# Helical minibinder variants against thioredoxin

The binder covered a patch of thioredoxin made of a short helix, its flanking loops and an exposed tryptophan beside the active-site cysteines. All structures and all gains or losses in binding were computed predictions, and none was checked by experiment.

Target sequence: MATIDVTEDTFEETVTGEGITLVDAWADWCGPCKRFAPVFEKASEEHTDATFAKLDTEANQGLAAALEIQSIPTLMVFRDGILVFREAGALPPAALEDLIKQVKDLDMDEVRRQVDEQNAQG

Starting binder, 93 residues: SMNYEELKKELFRIFKGAVKHRDPGDPKEREIVELFQYHVYLLPEIMEEGDEEAREMFKETLEELLELVEGAPEIFREKAERVKELYDEYLNQ

The binder's first helix lay against target Gln61, Ala65, Glu68 and Gln70. Its second helix ran past target Gln61 and Glu58 toward Trp29 and the loop from Ile69 to Ile72. Each step mutated the best binder so far, called the reference, and was compared with it.

## Contacts along both binder helices

Step 1 combined p.Glu34Tyr and p.Pro44Met. Binder Glu34 had rested against the like-charged target Glu58, and Pro44 against target Ser71. The variant scored far below the reference. Its binding position could not be modelled reliably, so no contacts explained the drop and neither mutation could be singled out.

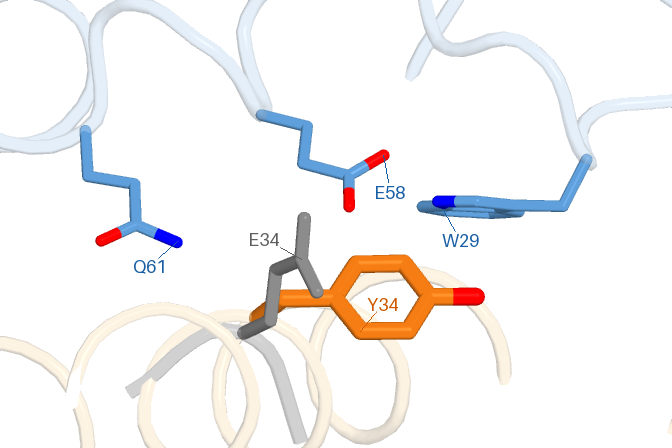
The p.Glu34Tyr mutation near target Trp29, Glu58 and Gln61, with the old side chain gray, the new one orange and target residues blue. In every panel, a dashed line is a polar contact in that particular model; a bond that most other predictions lack is treated as absent in the text.

Step 2 paired p.Lys16His with p.Val19Met on the first helix, where Lys16 had formed a salt bridge with target Glu68 and Val19 had touched target Gln61. This pair also scored far below the reference. With no trustworthy model of the complex, the cause remained open.

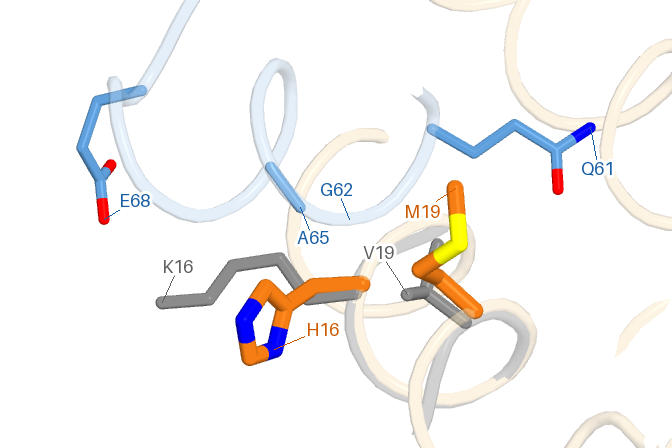
Mutations p.Lys16His and p.Val19Met, overlaid on the earlier pose, with target Gln61, Gly62, Ala65 and Glu68.

In step 3, p.Lys16Thr alone replaced the lysine that paired with target Glu68. The result was far below the reference, and the binder's placement was again uncertain. Threonine is short, uncharged and poorly suited to helices, so lost reach, charge or helix stability could each have contributed.

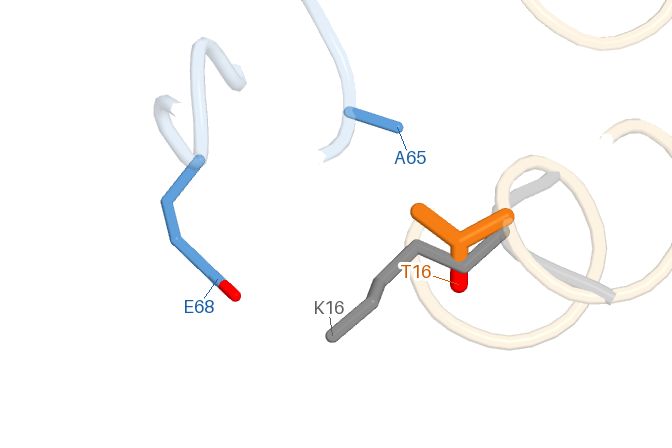
The p.Lys16Thr mutation, overlaid on the earlier pose, with target Ala65 and Glu68.

Step 4 introduced p.Phe12Asp with p.Glu34Tyr. Binder Phe12 had covered target Ala65, Glu68 and Gln70, while Glu34 had faced target Glu58. The variant scored far below the reference and gave no dependable complex. An aspartate might have been repelled by target Glu68, but Tyr34, shared with step 1, was also a suspect. The starting design remained the reference.

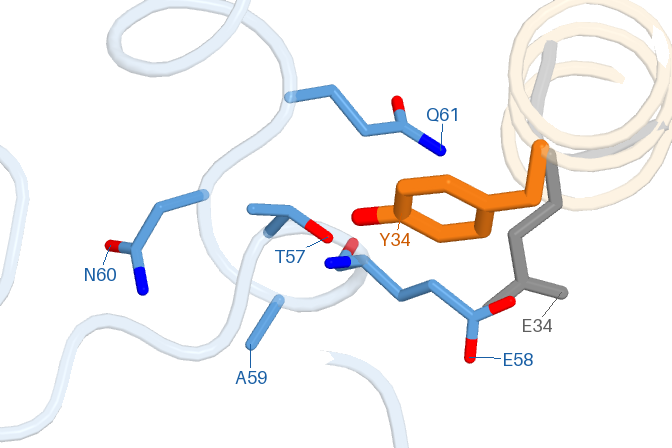
The p.Glu34Tyr mutation, overlaid on the earlier pose, with the target stretch from Thr57 to Gln61.

## Around target Glu58 and Trp29

Step 5 brought p.Glu34Arg and p.Glu45Met to the second helix. Glu34 had sat beside target Glu58, whereas Glu45 had made no consistent contact with the target. The variant scored far above the reference and replaced it. Arg34 formed a salt bridge with target Glu58, and Met45 lay against target Trp29. Relief of charge repulsion and new hydrophobic contact with the indole ring were both plausible gains, though this step did not separate them.

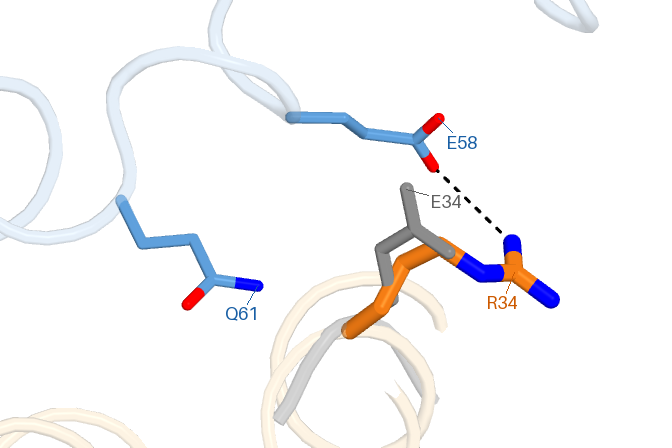
The p.Glu34Arg mutation with target Glu58 and Gln61.

In step 6, p.Tyr38Lys changed a residue that had leaned on target Trp29. It scored above the reference and was carried forward with Arg34 and Met45. Lys38 still touched the tryptophan, now joined by binder Met57 from the third helix, while binder Lys16 lost its salt bridge to target Glu68. A flexible lysine can lay its carbon chain along an aromatic ring, and its charge may have suited the nearby target Glu58.

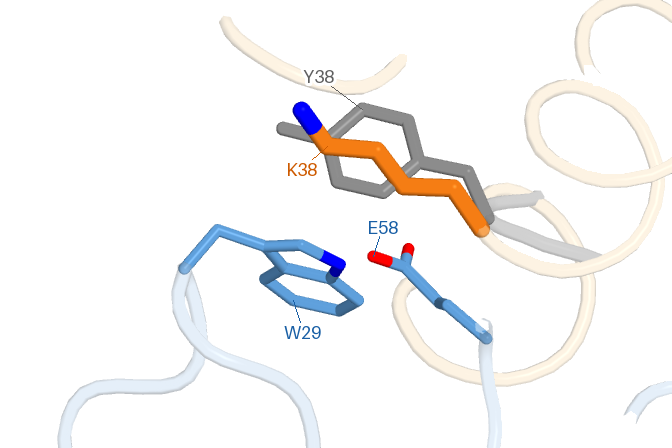
The p.Tyr38Lys mutation with target Trp29 and Glu58.

## Along the target's short helix

Step 7 combined p.Phe12Met and p.Arg22His. Binder Phe12 had contacted target Ala65, Glu68 and Gln70, and the loop residue Arg22 had hydrogen-bonded to target Gln61. The variant scored about level with the reference, which was retained. Met12 kept the same partners, His22 only grazed target Gln61, and the Lys16 salt bridge returned. The Arg22 hydrogen bond appeared dispensable in this setting.

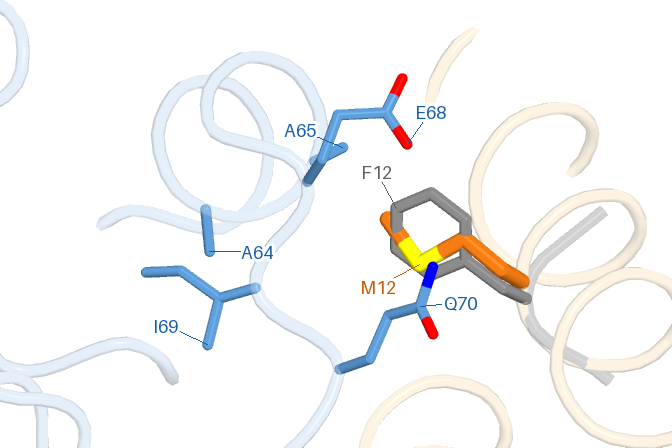
The p.Phe12Met mutation with target Ala64, Ala65, Glu68, Ile69 and Gln70.

Step 8, p.Arg34Asn, exchanged the arginine that had formed a salt bridge with target Glu58. The ranking hardly moved, and Arg34 stayed. Asn34 still touched target Glu58 and hydrogen-bonded to target Gln61, while the Lys16 salt bridge reappeared. Any benefit at position 34 may therefore have come mostly from removing the acid, although the new bonds could have compensated for the lost one.

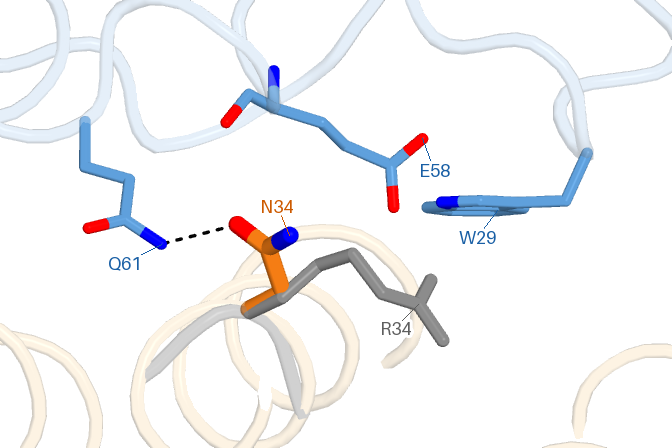
The p.Arg34Asn mutation with target Trp29, Glu58 and Gln61.

Step 9 made p.Phe12Met alone, where the ring had met target Ala65, Glu68 and Gln70. It scored on a par with the reference and was not kept. Methionine preserved those contacts and the Lys16 salt bridge formed again, suggesting that the site did not need an aromatic ring.

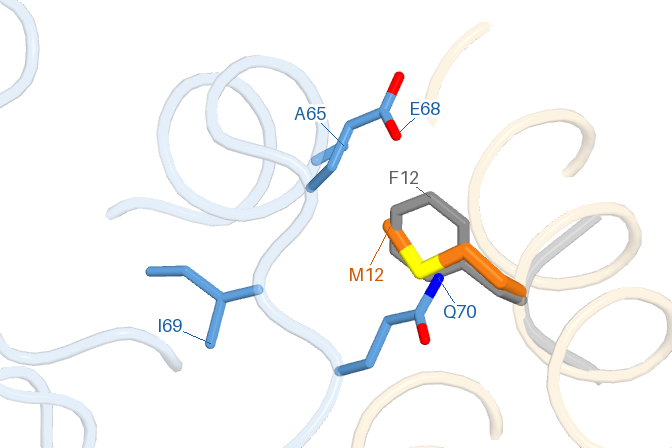
The p.Phe12Met mutation with target Ala65, Glu68, Ile69 and Gln70.

In step 10, p.Phe12Met at that same site was joined by p.Val33Glu, replacing a valine that had rested on target Gln61. This variant fell far below the reference. Glu33 still reached target Gln61, while Met12 lost touch with target Ala65. Since Met12 alone had been neutral, Glu33 was the likely cause, perhaps because partly burying a carboxylate cost hydration without supplying a charged partner.

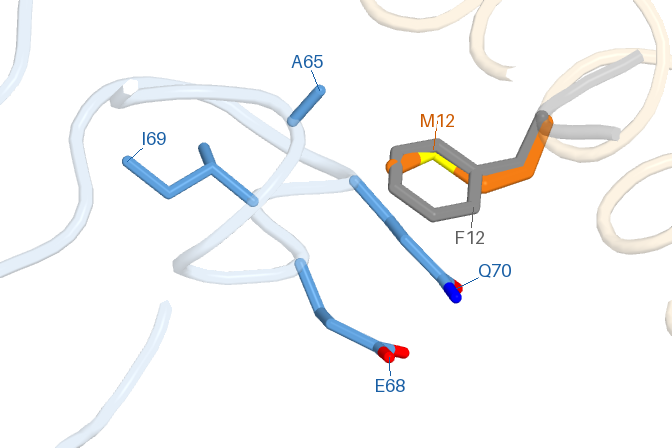
The p.Phe12Met mutation beside target Ala65, Glu68, Ile69 and Gln70.

## The loops around target Thr57 and Gln70

Step 11 paired p.Tyr41Gln with p.Leu42Trp. Binder Tyr41 had nestled among target Trp29, Thr57, Ile69, Gln70, Ser71 and Ile72, and Leu42 had touched target Trp29. The pair scored far below the reference. Gln41 reached only target Trp29 and Ile72; Trp42 kept contact with target Trp29, but binder Met57 lost it. Removing the ring probably left this site underfilled, though the bulky Trp42 may have shared the blame.

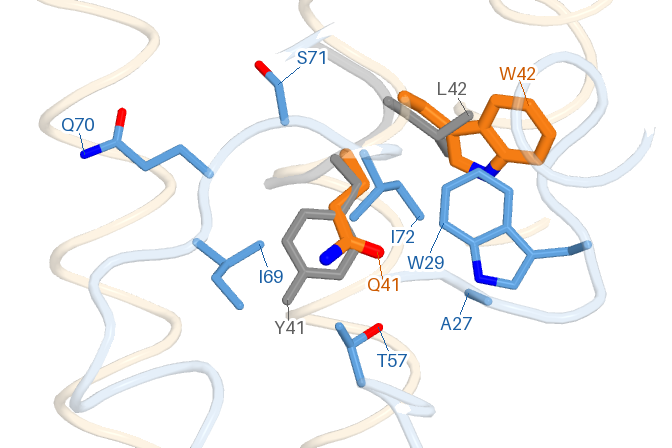
Mutations p.Tyr41Gln and p.Leu42Trp with target Trp29, Thr57 and Ile69 through Ile72.

Step 12, p.Tyr41Phe, removed only the hydroxyl from the ring between target Trp29, Thr57 and the Ile69 to Ile72 loop. The variant scored about the same as the reference, so Tyr41 stayed. Phe41 retained all the tyrosine's partners, which suggested that the ring did the work and the hydroxyl added little.

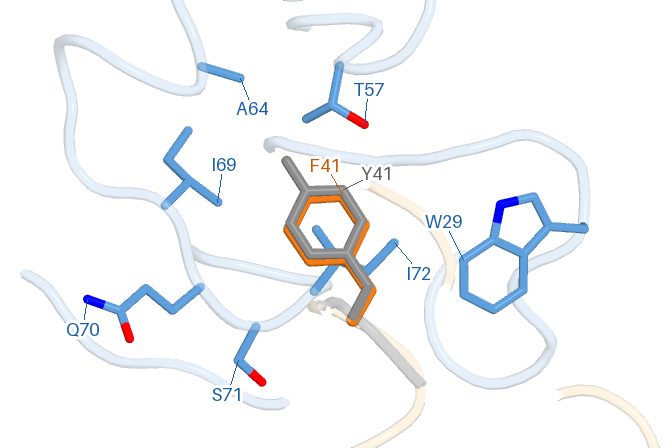
The p.Tyr41Phe mutation with target Trp29, Thr57, Ala64 and Ile69 through Ile72.

In step 13, p.Phe12Gln put a polar amide where phenylalanine had covered target Ala65, Glu68 and Gln70. It scored neither clearly above nor below the reference and was set aside. Gln12 held on to target Gln70 only, and the Lys16 salt bridge returned. Broad hydrophobic coverage from position 12 seemed unnecessary.

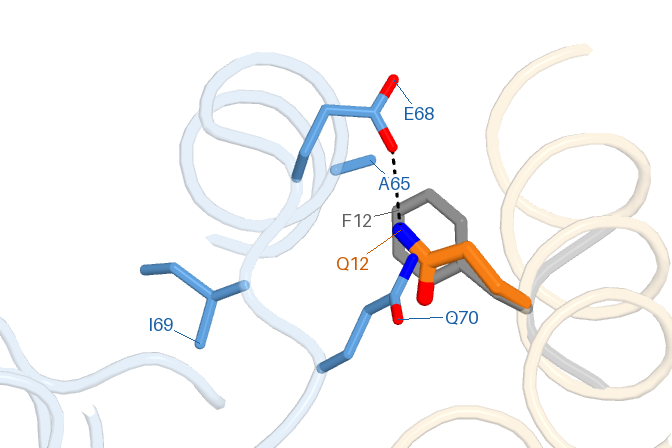
The p.Phe12Gln mutation with target Ala65, Glu68, Ile69 and Gln70.

Step 14 was p.Gln37Ser, shortening a side chain that had hydrogen-bonded to the backbone of target Thr57 and lain against target Glu58. The variant roughly matched the reference without displacing it. Ser37 lost the hydrogen bond and merely brushed target Glu58. That bond may have offered little net gain over bonding to water.

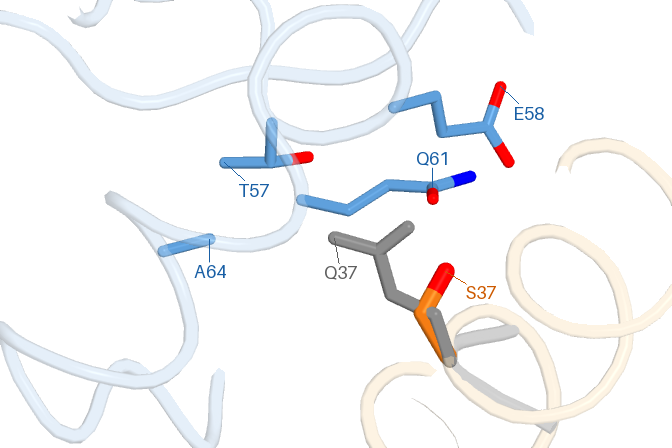
The p.Gln37Ser mutation with target Thr57, Glu58, Gln61 and Ala64.

Step 15 combined p.Lys38Trp and p.Val40Asn, at residues that had touched target Trp29 and Gln70, respectively. Together they scored far below the reference. Trp38 kept target Trp29 and hydrogen-bonded to target Glu58, while Asn40 traded the valine's packing for a hydrogen bond to the backbone of target Ile69. These contacts did not readily explain the drop. Returning to a bulky, uncharged ring at 38 or placing a polar, helix-weakening residue at 40 could each have been costly.

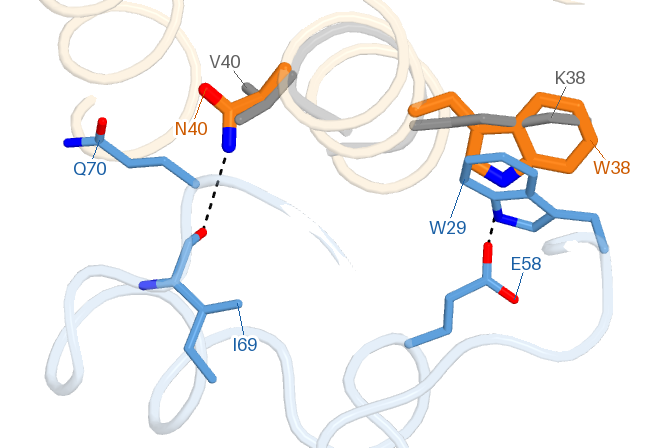
Mutations p.Lys38Trp and p.Val40Asn with target Trp29, Glu58, Ile69 and Gln70.

## The first binder helix and its neighbours

Step 16 made p.Lys8Phe and p.Lys16His. In the reference, Lys8 only skimmed target Gln70, and Lys16 lightly touched target Ala65 and Glu68. The variant landed far below the reference. Phe8 settled against target Gln70 and His16 against target Ala65, while binder Val40 and Phe12 lost those respective contacts. The new rings may have displaced their neighbours. Every variant lacking Lys16 had also fared poorly, although its salt bridge could not be the whole reason, since the reference did without it.

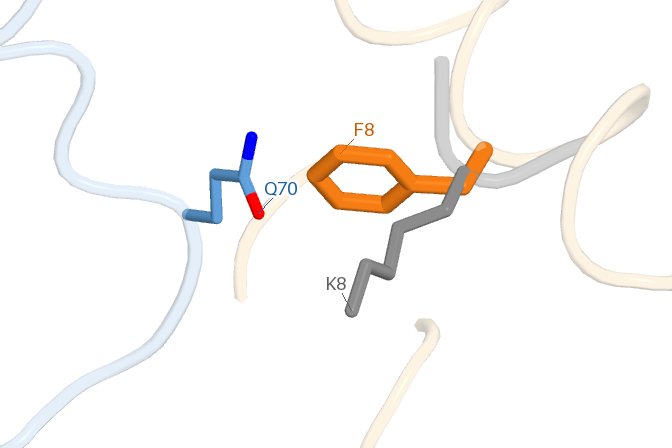
The p.Lys8Phe mutation with target Gln70.

In step 17, p.Phe15Leu accompanied p.Tyr41Phe. Binder Phe15 had rested on target Ala65, and Tyr41 between target Trp29, Thr57 and the Ile69 to Ile72 loop. The pair scored level with the reference and was not adopted. Leu15 made no lasting target contact, whereas Phe41 again kept the tyrosine's partners. The contact from Phe15 apparently contributed little.

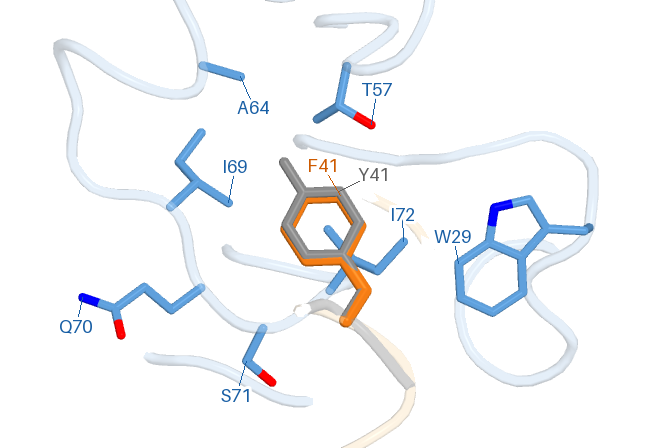
The p.Tyr41Phe mutation among target Trp29, Thr57, Ala64 and Ile69 through Ile72.

Step 18 paired p.Phe12Leu with p.Arg30Gln. Binder Phe12 had spanned target Ala65, Glu68 and Gln70, and the backbone of Arg30 had hydrogen-bonded to target Gln61. The variant scored much like the reference, which stood. Leu12 gave up target Ala65, binder Val19 picked it up, and the Lys16 salt bridge returned. Gln30 kept the hydrogen bond, as expected for one made through the main chain.

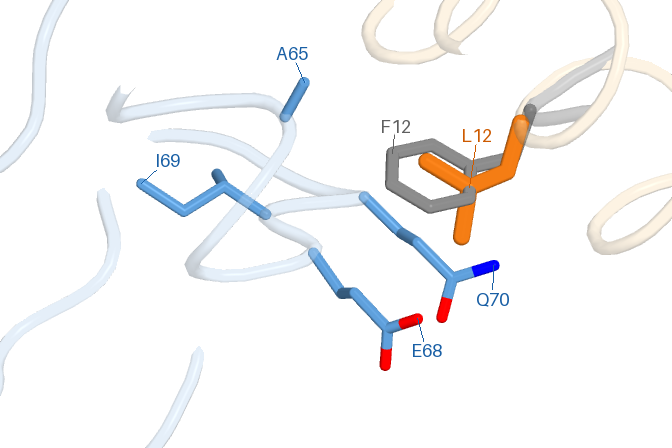
The p.Phe12Leu mutation with target Ala65, Glu68, Ile69 and Gln70.

Step 19 applied p.Phe12Leu alone to the ring over target Ala65, Glu68 and Gln70. Again the result was about even with the reference, and the mutation was not retained. Leu12 touched target Glu68 and Gln70, with the same adjustments by binder Val19 and Lys16. Comparison with step 18 suggested that Leu12 and Gln30 were each close to neutral.

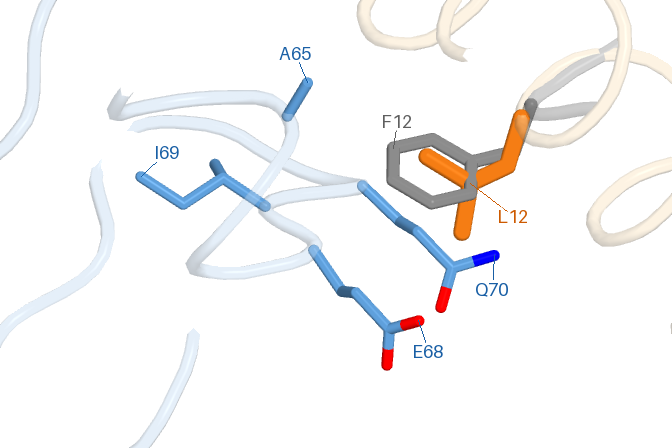
The p.Phe12Leu mutation beside target Ala65, Glu68, Ile69 and Gln70.

## The whole interface

The best design was the reference from step 6, carrying p.Glu34Arg, p.Tyr38Lys and p.Glu45Met. It scored far above the starting design, and its interface was predicted with confidence.

Final binder: SMNYEELKKELFRIFKGAVKHRDPGDPKEREIVRLFQKHVYLLPMIMEEGDEEAREMFKETLEELLELVEGAPEIFREKAERVKELYDEYLNQ

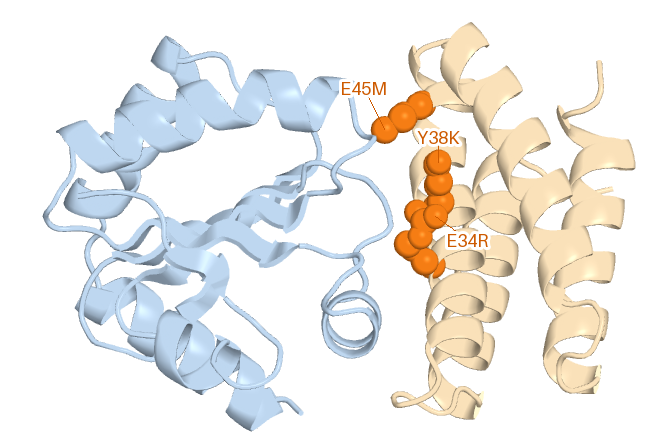
The final complex, with thioredoxin pale blue, the binder pale orange and the side chains that differ from the start as orange spheres.

The predictions favored an interface built on the binder's second helix. At its centre was an aromatic ring at position 41, either tyrosine or phenylalanine, set between target Trp29, Thr57 and the Ile69 to Ile72 loop. The best design surrounded target Trp29 with the aliphatic chains of Lys38, Leu42, Met45 and Met57, with Met45 also reaching target Cys30. Lysine was preferred to tyrosine at 38. Opposite target Glu58, arginine and asparagine served about equally at position 34.

On the first helix, the predictions favored keeping Lys16, whether or not it paired with target Glu68. Position 12 accepted phenylalanine, methionine, leucine or glutamine. The changes tried at binder positions 15, 22, 30 and 37 also had little effect on predicted binding.

The clearest things to avoid were threonine at 16 and glutamate in place of the small hydrophobic Val33. Asp12, His16, Tyr34, Asn40 and Gln41 also called for caution, but each appeared only in poorly ranked pairs, where the accompanying mutation could have been responsible. Overall, the predictions favored close nonpolar packing and few acidic side chains facing this surface, while extra hydrogen bonds gave no assurance of stronger predicted binding.